# Side-chain swaps in a nanobody against an MTTase N-terminal domain

The starting design is a 122-residue nanobody that sits on a largely helical surface of its target, the MTTase N-terminal domain of tRNA-2-methylthio-N(6)-dimethylallyladenosine synthase from Syntrophomonas wolfei. All structures and binding effects here are inferred by computation, not observed in experiments.

Target sequence: LKYRILTYGCQMNVRDSETIAGLLEGSGFNQAEDLSEADLIVFNTCSVRHSAENKVYGKLGEIASLKKKRPELLIAFGGCMAQLPEVRQKLKKRGVDVVFGTHNIHELPYLIARAKE

Starting design: QVQLQESGGGLVQPGGSLRLSCAASGFTIINYMMSWVRQAPGEGREWVSSISRGTNITYYDDSVKGRFTIARDNVKNTLYLLMDSLKSDDTAVYYCTTIRIDPRDKTISLVWGQGTQVTVSS

Predicted structure:
């Protein structure tokens, strides 16, 4: 299975994205060359500004349309934005399969497998 | 074919220690991320710890960090959880689990053992 990480935010998010990549590769995922090859797409977010949120939601809508053609595609969403309760509700409606926070990044492979059960 | 079997649970007093074992058959555990998950009565399953495939990078839930150690013996094909400074909150059935990825149809599933009971009581 192949993955792609979409990182939105600051330098701290870049470090978190490296950790996520290591966890996924430690579970048997390989990095995809582009989004069309990915079986798993991970949003790693840090911004709380409204304009940055619109960019994230716009990209999520684009990715969610790919799920119509590829229903096996998994979407995971995490980071600072994912910690807000109102955001979590919107994520479910937009086709997100797994939501994780900053405190449980290392649970991500387990959460992904649980979602497929 | 692929099986996981836990052992080493028991009754222990607070502050005590236990070593759980998870014997694997049908696959080689160094090639997979291995995890411990626990479930207390009437509660959902709670992730405890993981160890990466191929390397010994370890991860712990905050509630067990510093008290529990996950380890792997590649010769015996066995996963361990060394539990120290046990608390009543650690009372649960402990399962080892791994992610199975079928490359042919891209299915992702969890392989579970039967679990081993750990009871911490005064």
């Amino acid at each position: 299975l192949k993955y792609r990480i979409l990182t939105y935010g600051c330098q701290m998010n870049v470090r978190d994205s490296e950790t996520i990549a290591g966890l996924l590769e430690g579970s048997g995922f390989n990095q995809a060359e582009d989004l069309s090859e990915a079986d798993l797409i991970v949003f790693n977010t840090c911004s709380v500004r409204h304009s940055a949120e619109n960019k994230v939601y716009g990209k999520l809508g684009e990715i969610a349309s790919l799920k119509k053609k590829r229903p096996e595609l998994l979407i995971a969403f995490g980071g600072c934005m994912a910690q807000l309760p109102e955001v979590r509700q919107k994520l479910k409606k937009r086709g997100v399969d797994v939501v994780f926070g900053t405190h449980n990044i290392h649970e991500l492979p387990y959460l992904i497998a649980r979602a497929k059960e | 074919q692929v099986q996981l079997q836990e052992s080493g649970g028991g009754l222990v007093q607070p502050g005590g220690s236990l070593r759980l074992s998870c014997a694997a058959s049908g696959f080689t555990i160094i090639n997979y991320m291995m995890s411990w998950v626990r479930q207390a009565p009437g509660e959902g399953r709670e992730w405890v710890s993981s160890i990466s495939r191929g390397t010994n990078i370890t991860y712990y839930d905050d509630s067990v960090k510093g008290r529990f150690t996950i380890a792997r013996d590649n010769v015996k094909n066995t996963l361990y959880l060394l539990m120290d400074s046990l608390k009543s909150d650690d009372t649960a059935v402990y399962y080892c689990t791994t992610i199975r990825i079928d490359p042919r149809d891209k299915t992702i599933s969890l392989v579970w053992g039967q679990g081993t009971q750990v009871t911490v009581s005064s």

Numbering is sequential along each chain, with no antibody scheme. In the binder's CDR3, Ile99, Ile101, Ile108 and Leu110 cover a patch that includes target Leu1, Phe29, Pro109 and Ala113, while Lys106 forms a salt bridge with target Asp39. Framework residues Val37, Trp47 and Trp112 gather around target Tyr110.

Met33 in CDR1 lies against target Ser27 and Pro109. In CDR2, Arg53 meets the target around Gly26, and Tyr59 rests on target Leu23 and His106.

## 1. Arg53Asn

Arg53Asn ranks about level with the start. Asparagine still touches target Gly26 but gives up the hydrogen bonds to the Glu25 and Gly26 backbone and the contact with Gly28. Those interactions appear dispensable, but with nothing gained, the start remains the best design so far.

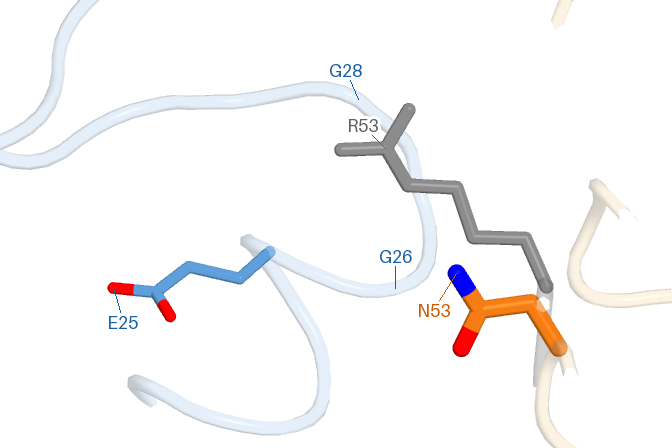
Arg53Asn, with the old side chain in gray, the new one in orange, and target Glu25, Gly26 and Gly28 in blue. Throughout, dashed lines are the polar contacts of just the one model drawn; the text counts only contacts that most of the models share.

## 2. Arg53Gln/Ile108Glu

The Arg53Gln/Ile108Glu mutant is expected to be a weaker binder, and it cannot be placed reliably on the target. Binder Ile108 normally lies against target Leu1, Ala113 and Lys116. Burying a carboxylate in that largely nonpolar spot could be costly, though the two swaps are not tested separately.

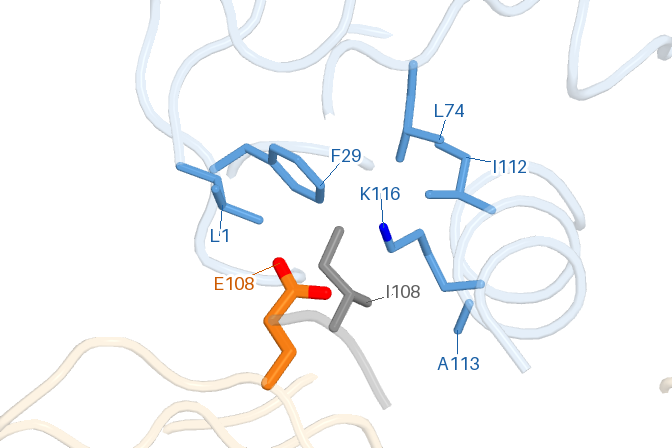
Ile108Glu laid onto the earlier design's pose, near target Leu1, Phe29, Ala113 and Lys116.

## 3. Tyr32Pro/Arg53Trp

Tyr32Pro/Arg53Trp ranks lower than the start, and its binding mode is uncertain. Binder Tyr32 has no steady target contact to lose, but proline could distort CDR1. Alternatively, bulky tryptophan may fit poorly where arginine lies along target Gly26 and Gly28.

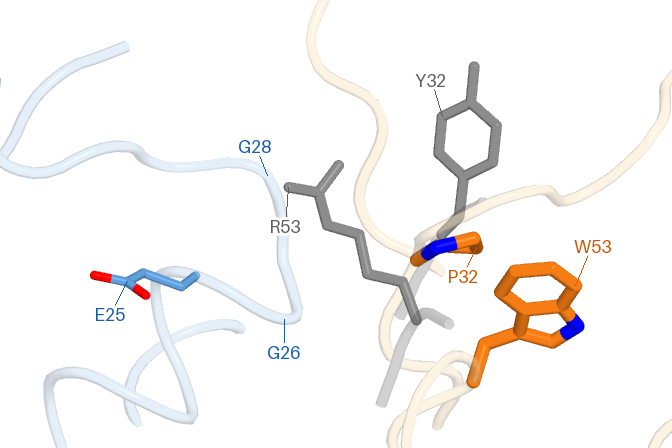
Tyr32Pro and Arg53Trp, with target Glu25, Gly26 and Gly28.

## 4. Tyr59Ile

With Tyr59Ile, the design ranks lower. Tyrosine offers a broad, flat ring to target Leu23 and His106, which the shorter, branched isoleucine probably cannot replace. The mutant's modelled position is too uncertain to confirm this.

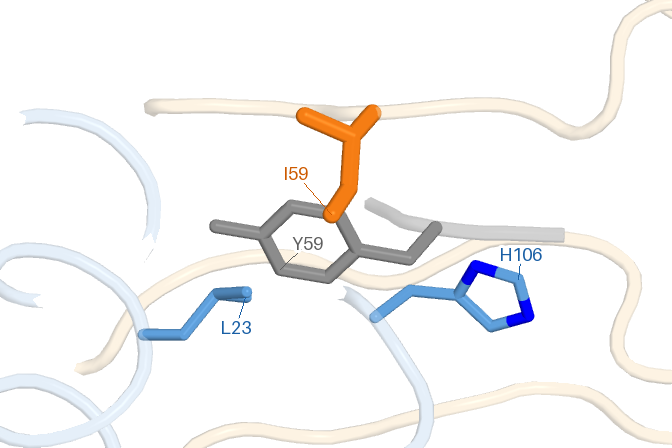
Tyr59Ile beside target Leu23 and His106.

## 5. Met33Thr

Met33Thr is expected to make a weaker binder, and no dependable arrangement of the complex emerges. Methionine is long and flexible enough to touch both target Ser27 and Pro109, and threonine likely lacks that reach.

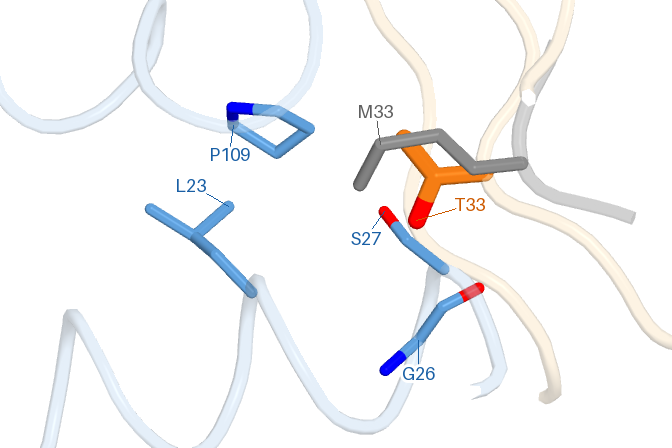
Met33Thr with target Leu23, Gly26, Ser27 and Pro109.

## 6. Asp105Arg

Asp105Arg ranks far higher than the start and becomes the best design so far. Neither side chain at this CDR3 position makes steady contact with the target, so contacts do not explain the gain. Reversing the charge might alter longer-range electrostatics or the loop's preferred shape.

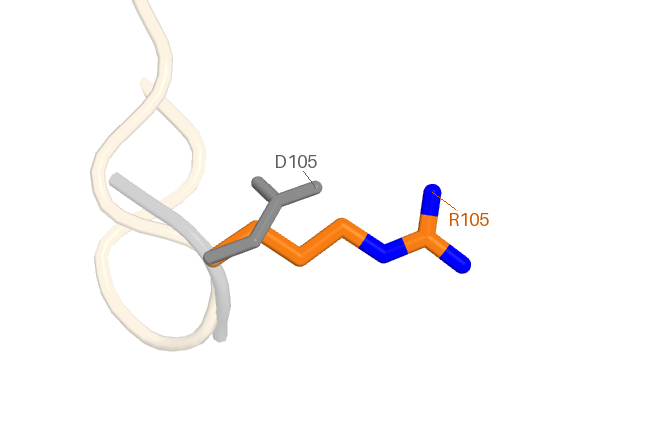
Asp105Arg, with no target residue close enough to draw.

## 7. Met33Gly/Ser52Gln

Added to the Asp105Arg design, Met33Gly/Ser52Gln ranks lower. Glycine loses methionine's contacts with target Gly26, Ser27 and Pro109. Binder Ser52 sits against target Gly26, whereas glutamine only grazes Gly22 and Gly26, and neighbouring binder Arg53 loses its backbone hydrogen bond to Gly26. The whole patch seems to loosen, and either swap could contribute.

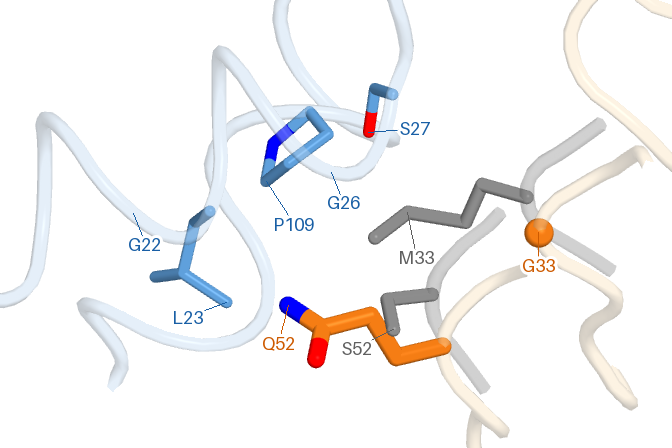
Met33Gly and Ser52Gln near target Gly22, Gly26, Ser27 and Pro109.

## 8. Leu110Lys

The Leu110Lys mutant is expected to be a far weaker binder. The binder's leucine nestles among target Tyr110, Ala113, Arg114 and Glu117. Lysine might pair with Glu117, but it would also bring a positive charge into a packed site beside Arg114. That cost plausibly dominates, although there is no trustworthy structure of this complex to inspect.

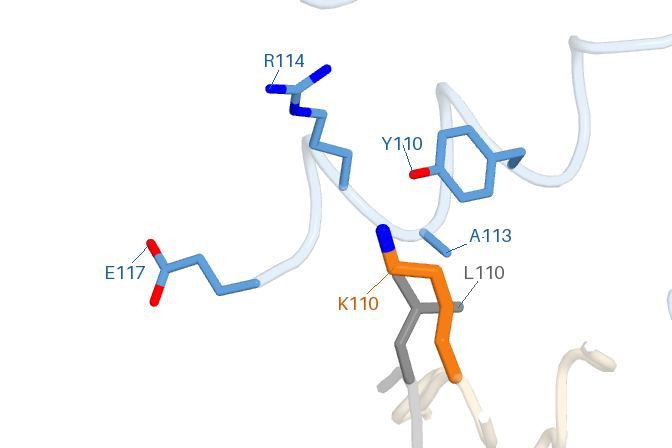
Leu110Lys among target Tyr110, Ala113, Arg114 and Glu117.

## 9. Met33Gly

On its own, Met33Gly ranks lower than the best design so far. Packing against target Gly26, Ser27 and Pro109 shrinks to a faint touch on Gly26. Removing this side chain is therefore enough to hurt without Ser52Gln, which fits the idea from Met33Thr that the position needs length.

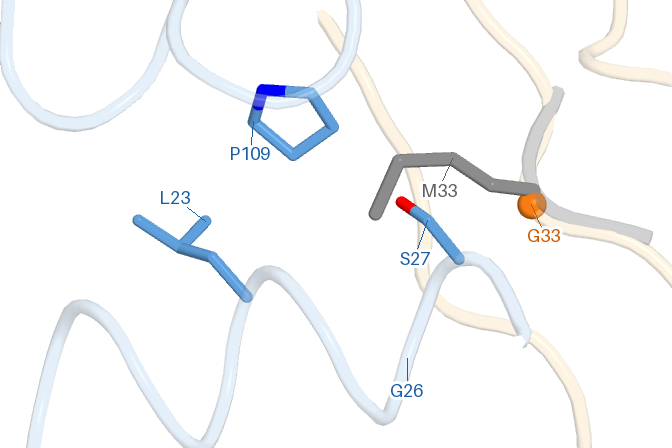
Met33Gly with target Leu23, Gly26, Ser27 and Pro109.

## 10. Arg100Met/Pro103Ser

Arg100Met/Pro103Ser ranks higher, and both swaps are carried forward with Asp105Arg. Binder position 100 has no steady target contact before or after. Ser103 gains a hydrogen bond to the backbone of target Leu1, which proline does not make. That bond or a freer CDR3 backbone may help, but the credit cannot be assigned to either swap alone.

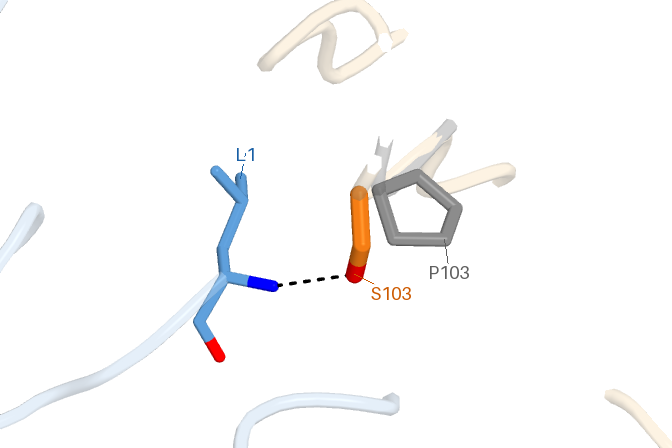
Pro103Ser beside target Leu1.

## 11. Ser52Glu/Ile108Leu

A weaker binder is expected from Ser52Glu/Ile108Leu. Leucine keeps isoleucine's contacts with target Leu1, Phe29, Ala113 and Lys116 and adds Ile112. Glutamate merely brushes target Gly22 and Gly26, while binder Arg53 loses touch with target Gly28. An unpartnered charge at 52 or the altered shape at 108 could be responsible; either way, an added contact does not guarantee a gain.

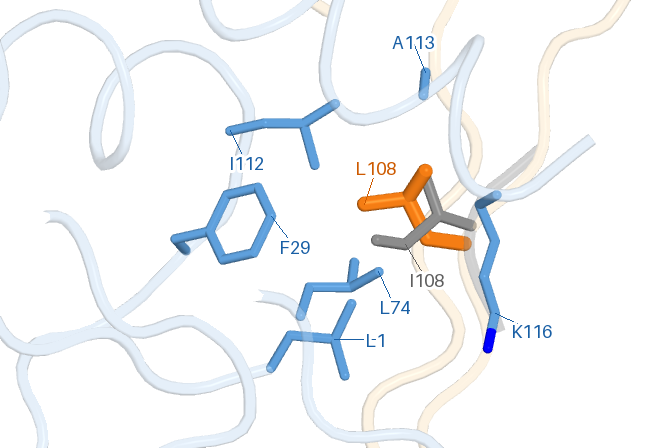
Ile108Leu among target Leu1, Phe29, Ile112, Ala113 and Lys116.

## 12. Arg53Lys

Arg53Lys leaves the ranking essentially unchanged and is not kept. Lysine preserves the backbone hydrogen bond with target Gly26 and the packing against Gly26 and Gly28. The bond to the target's Glu25 backbone disappears, again suggesting that it adds little.

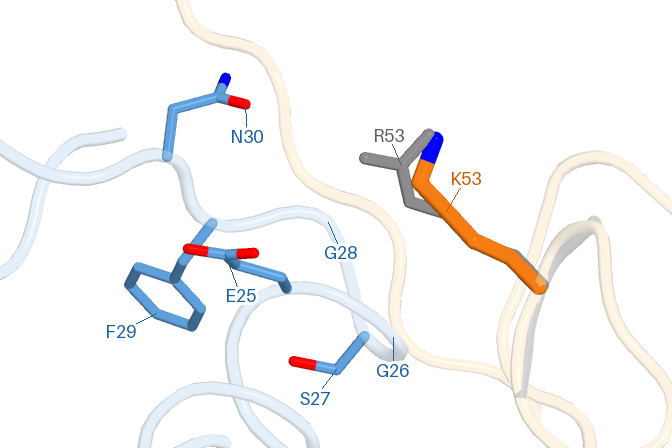
Arg53Lys along the target stretch from Glu25 to Asn30.

## 13. Met34Ser

The Met34Ser mutant is expected to be a stronger binder and becomes the best design so far. Neither residue at this CDR1 position steadily touches the target. The one new feature, binder Arg45 coming near target Arg114, should if anything be repulsive, so the contacts leave the gain unexplained. An indirect effect on how CDR1 sits is possible.

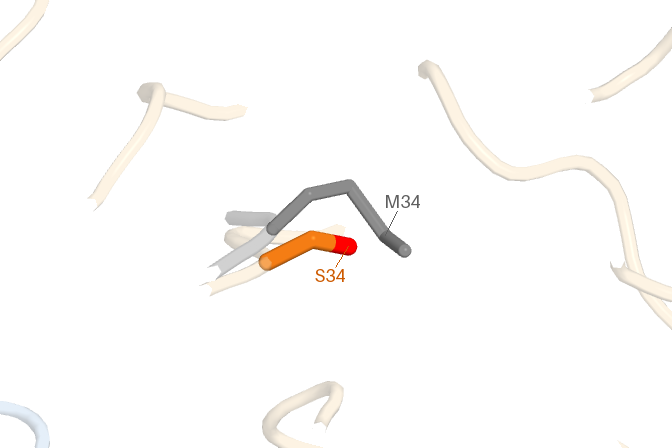
Met34Ser, with no target residue near enough to show.

## 14. Arg53Asn/Ile101Leu

Arg53Asn/Ile101Leu ranks about the same as the Met34Ser design, so neither swap is retained. Asparagine holds the backbone hydrogen bond and packing with target Gly26 but lets go of Glu25 and Gly28. Leucine covers target Leu1, Gly28 and Phe29 just as isoleucine does, suggesting that either hydrophobic shape serves at 101.

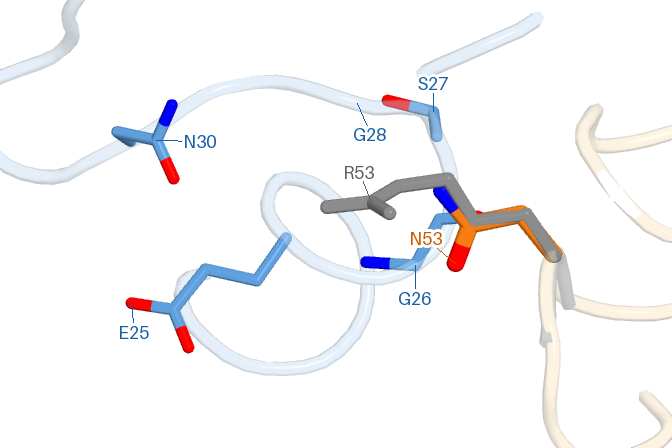
Arg53Asn near target Glu25, Gly26 and Gly28.

## 15. Ser103Thr

Ser103Thr makes no clear difference to the ranking, and serine stays. In this background, both residues only skim target Leu1. The hydrogen bond that appears when serine is first introduced is evidently not a constant feature.

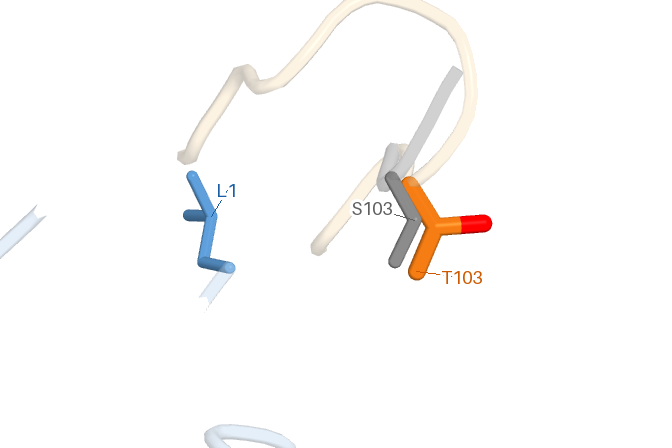
Ser103Thr next to target Leu1.

## 16. Lys106Arg

With Lys106Arg, predicted binding is about the same, and lysine is kept. Arginine maintains the salt bridge with target Asp39 while losing the contact with target Leu1. The positive charge may matter more here than the shape that carries it.

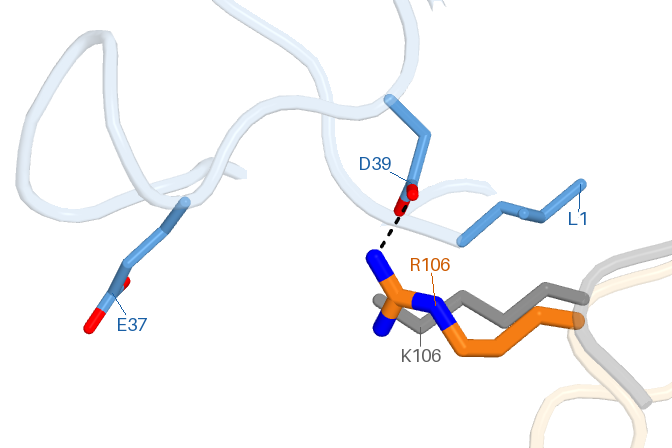
Lys106Arg with target Leu1, Glu37 and Asp39.

## The resulting design and what the target wants

The best design overall is Met34Ser/Arg100Met/Pro103Ser/Asp105Arg. It ranks far higher than the start, and its interface is predicted with confidence.

Final sequence: QVQLQESGGGLVQPGGSLRLSCAASGFTIINYMSSWVRQAPGEGREWVSSISRGTNITYYDDSVKGRFTIARDNVKNTLYLLMDSLKSDDTAVYYCTTIMIDSRRKTISLVWGQGTQVTVSS

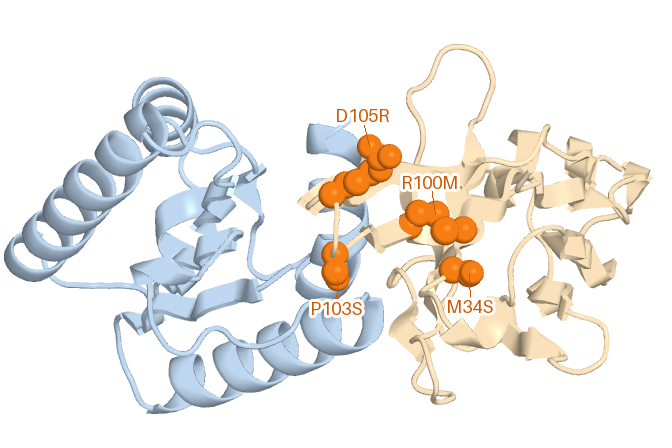
The final complex, with the target in pale blue, the binder in pale orange and side chains that differ from the start as orange spheres.

The predictions favor keeping a hydrophobic CDR3 face, formed by binder Ile99, Ile101, Ile108 and Leu110, over target Leu1, Phe29 and the helix around Ala113. They also favor a long nonpolar side chain at binder position 33 and an aromatic ring at 59. Binder Val37, Trp47 and Trp112 enclose target Tyr110, though no mutant tests them. Lysine or arginine at binder position 106 pairs with target Asp39, and position 53 accepts arginine, lysine or asparagine.

The predicted gains come from binder positions with little direct contact: Arg105, Ser34, and Met100 together with Ser103. The predictions argue against shortening Met33, trading Tyr59's ring for isoleucine and, above all, putting lysine at 110. On the less certain evidence of paired swaps, they also disfavor glutamate at 108, larger polar residues at 52, and proline at 32 combined with tryptophan at 53.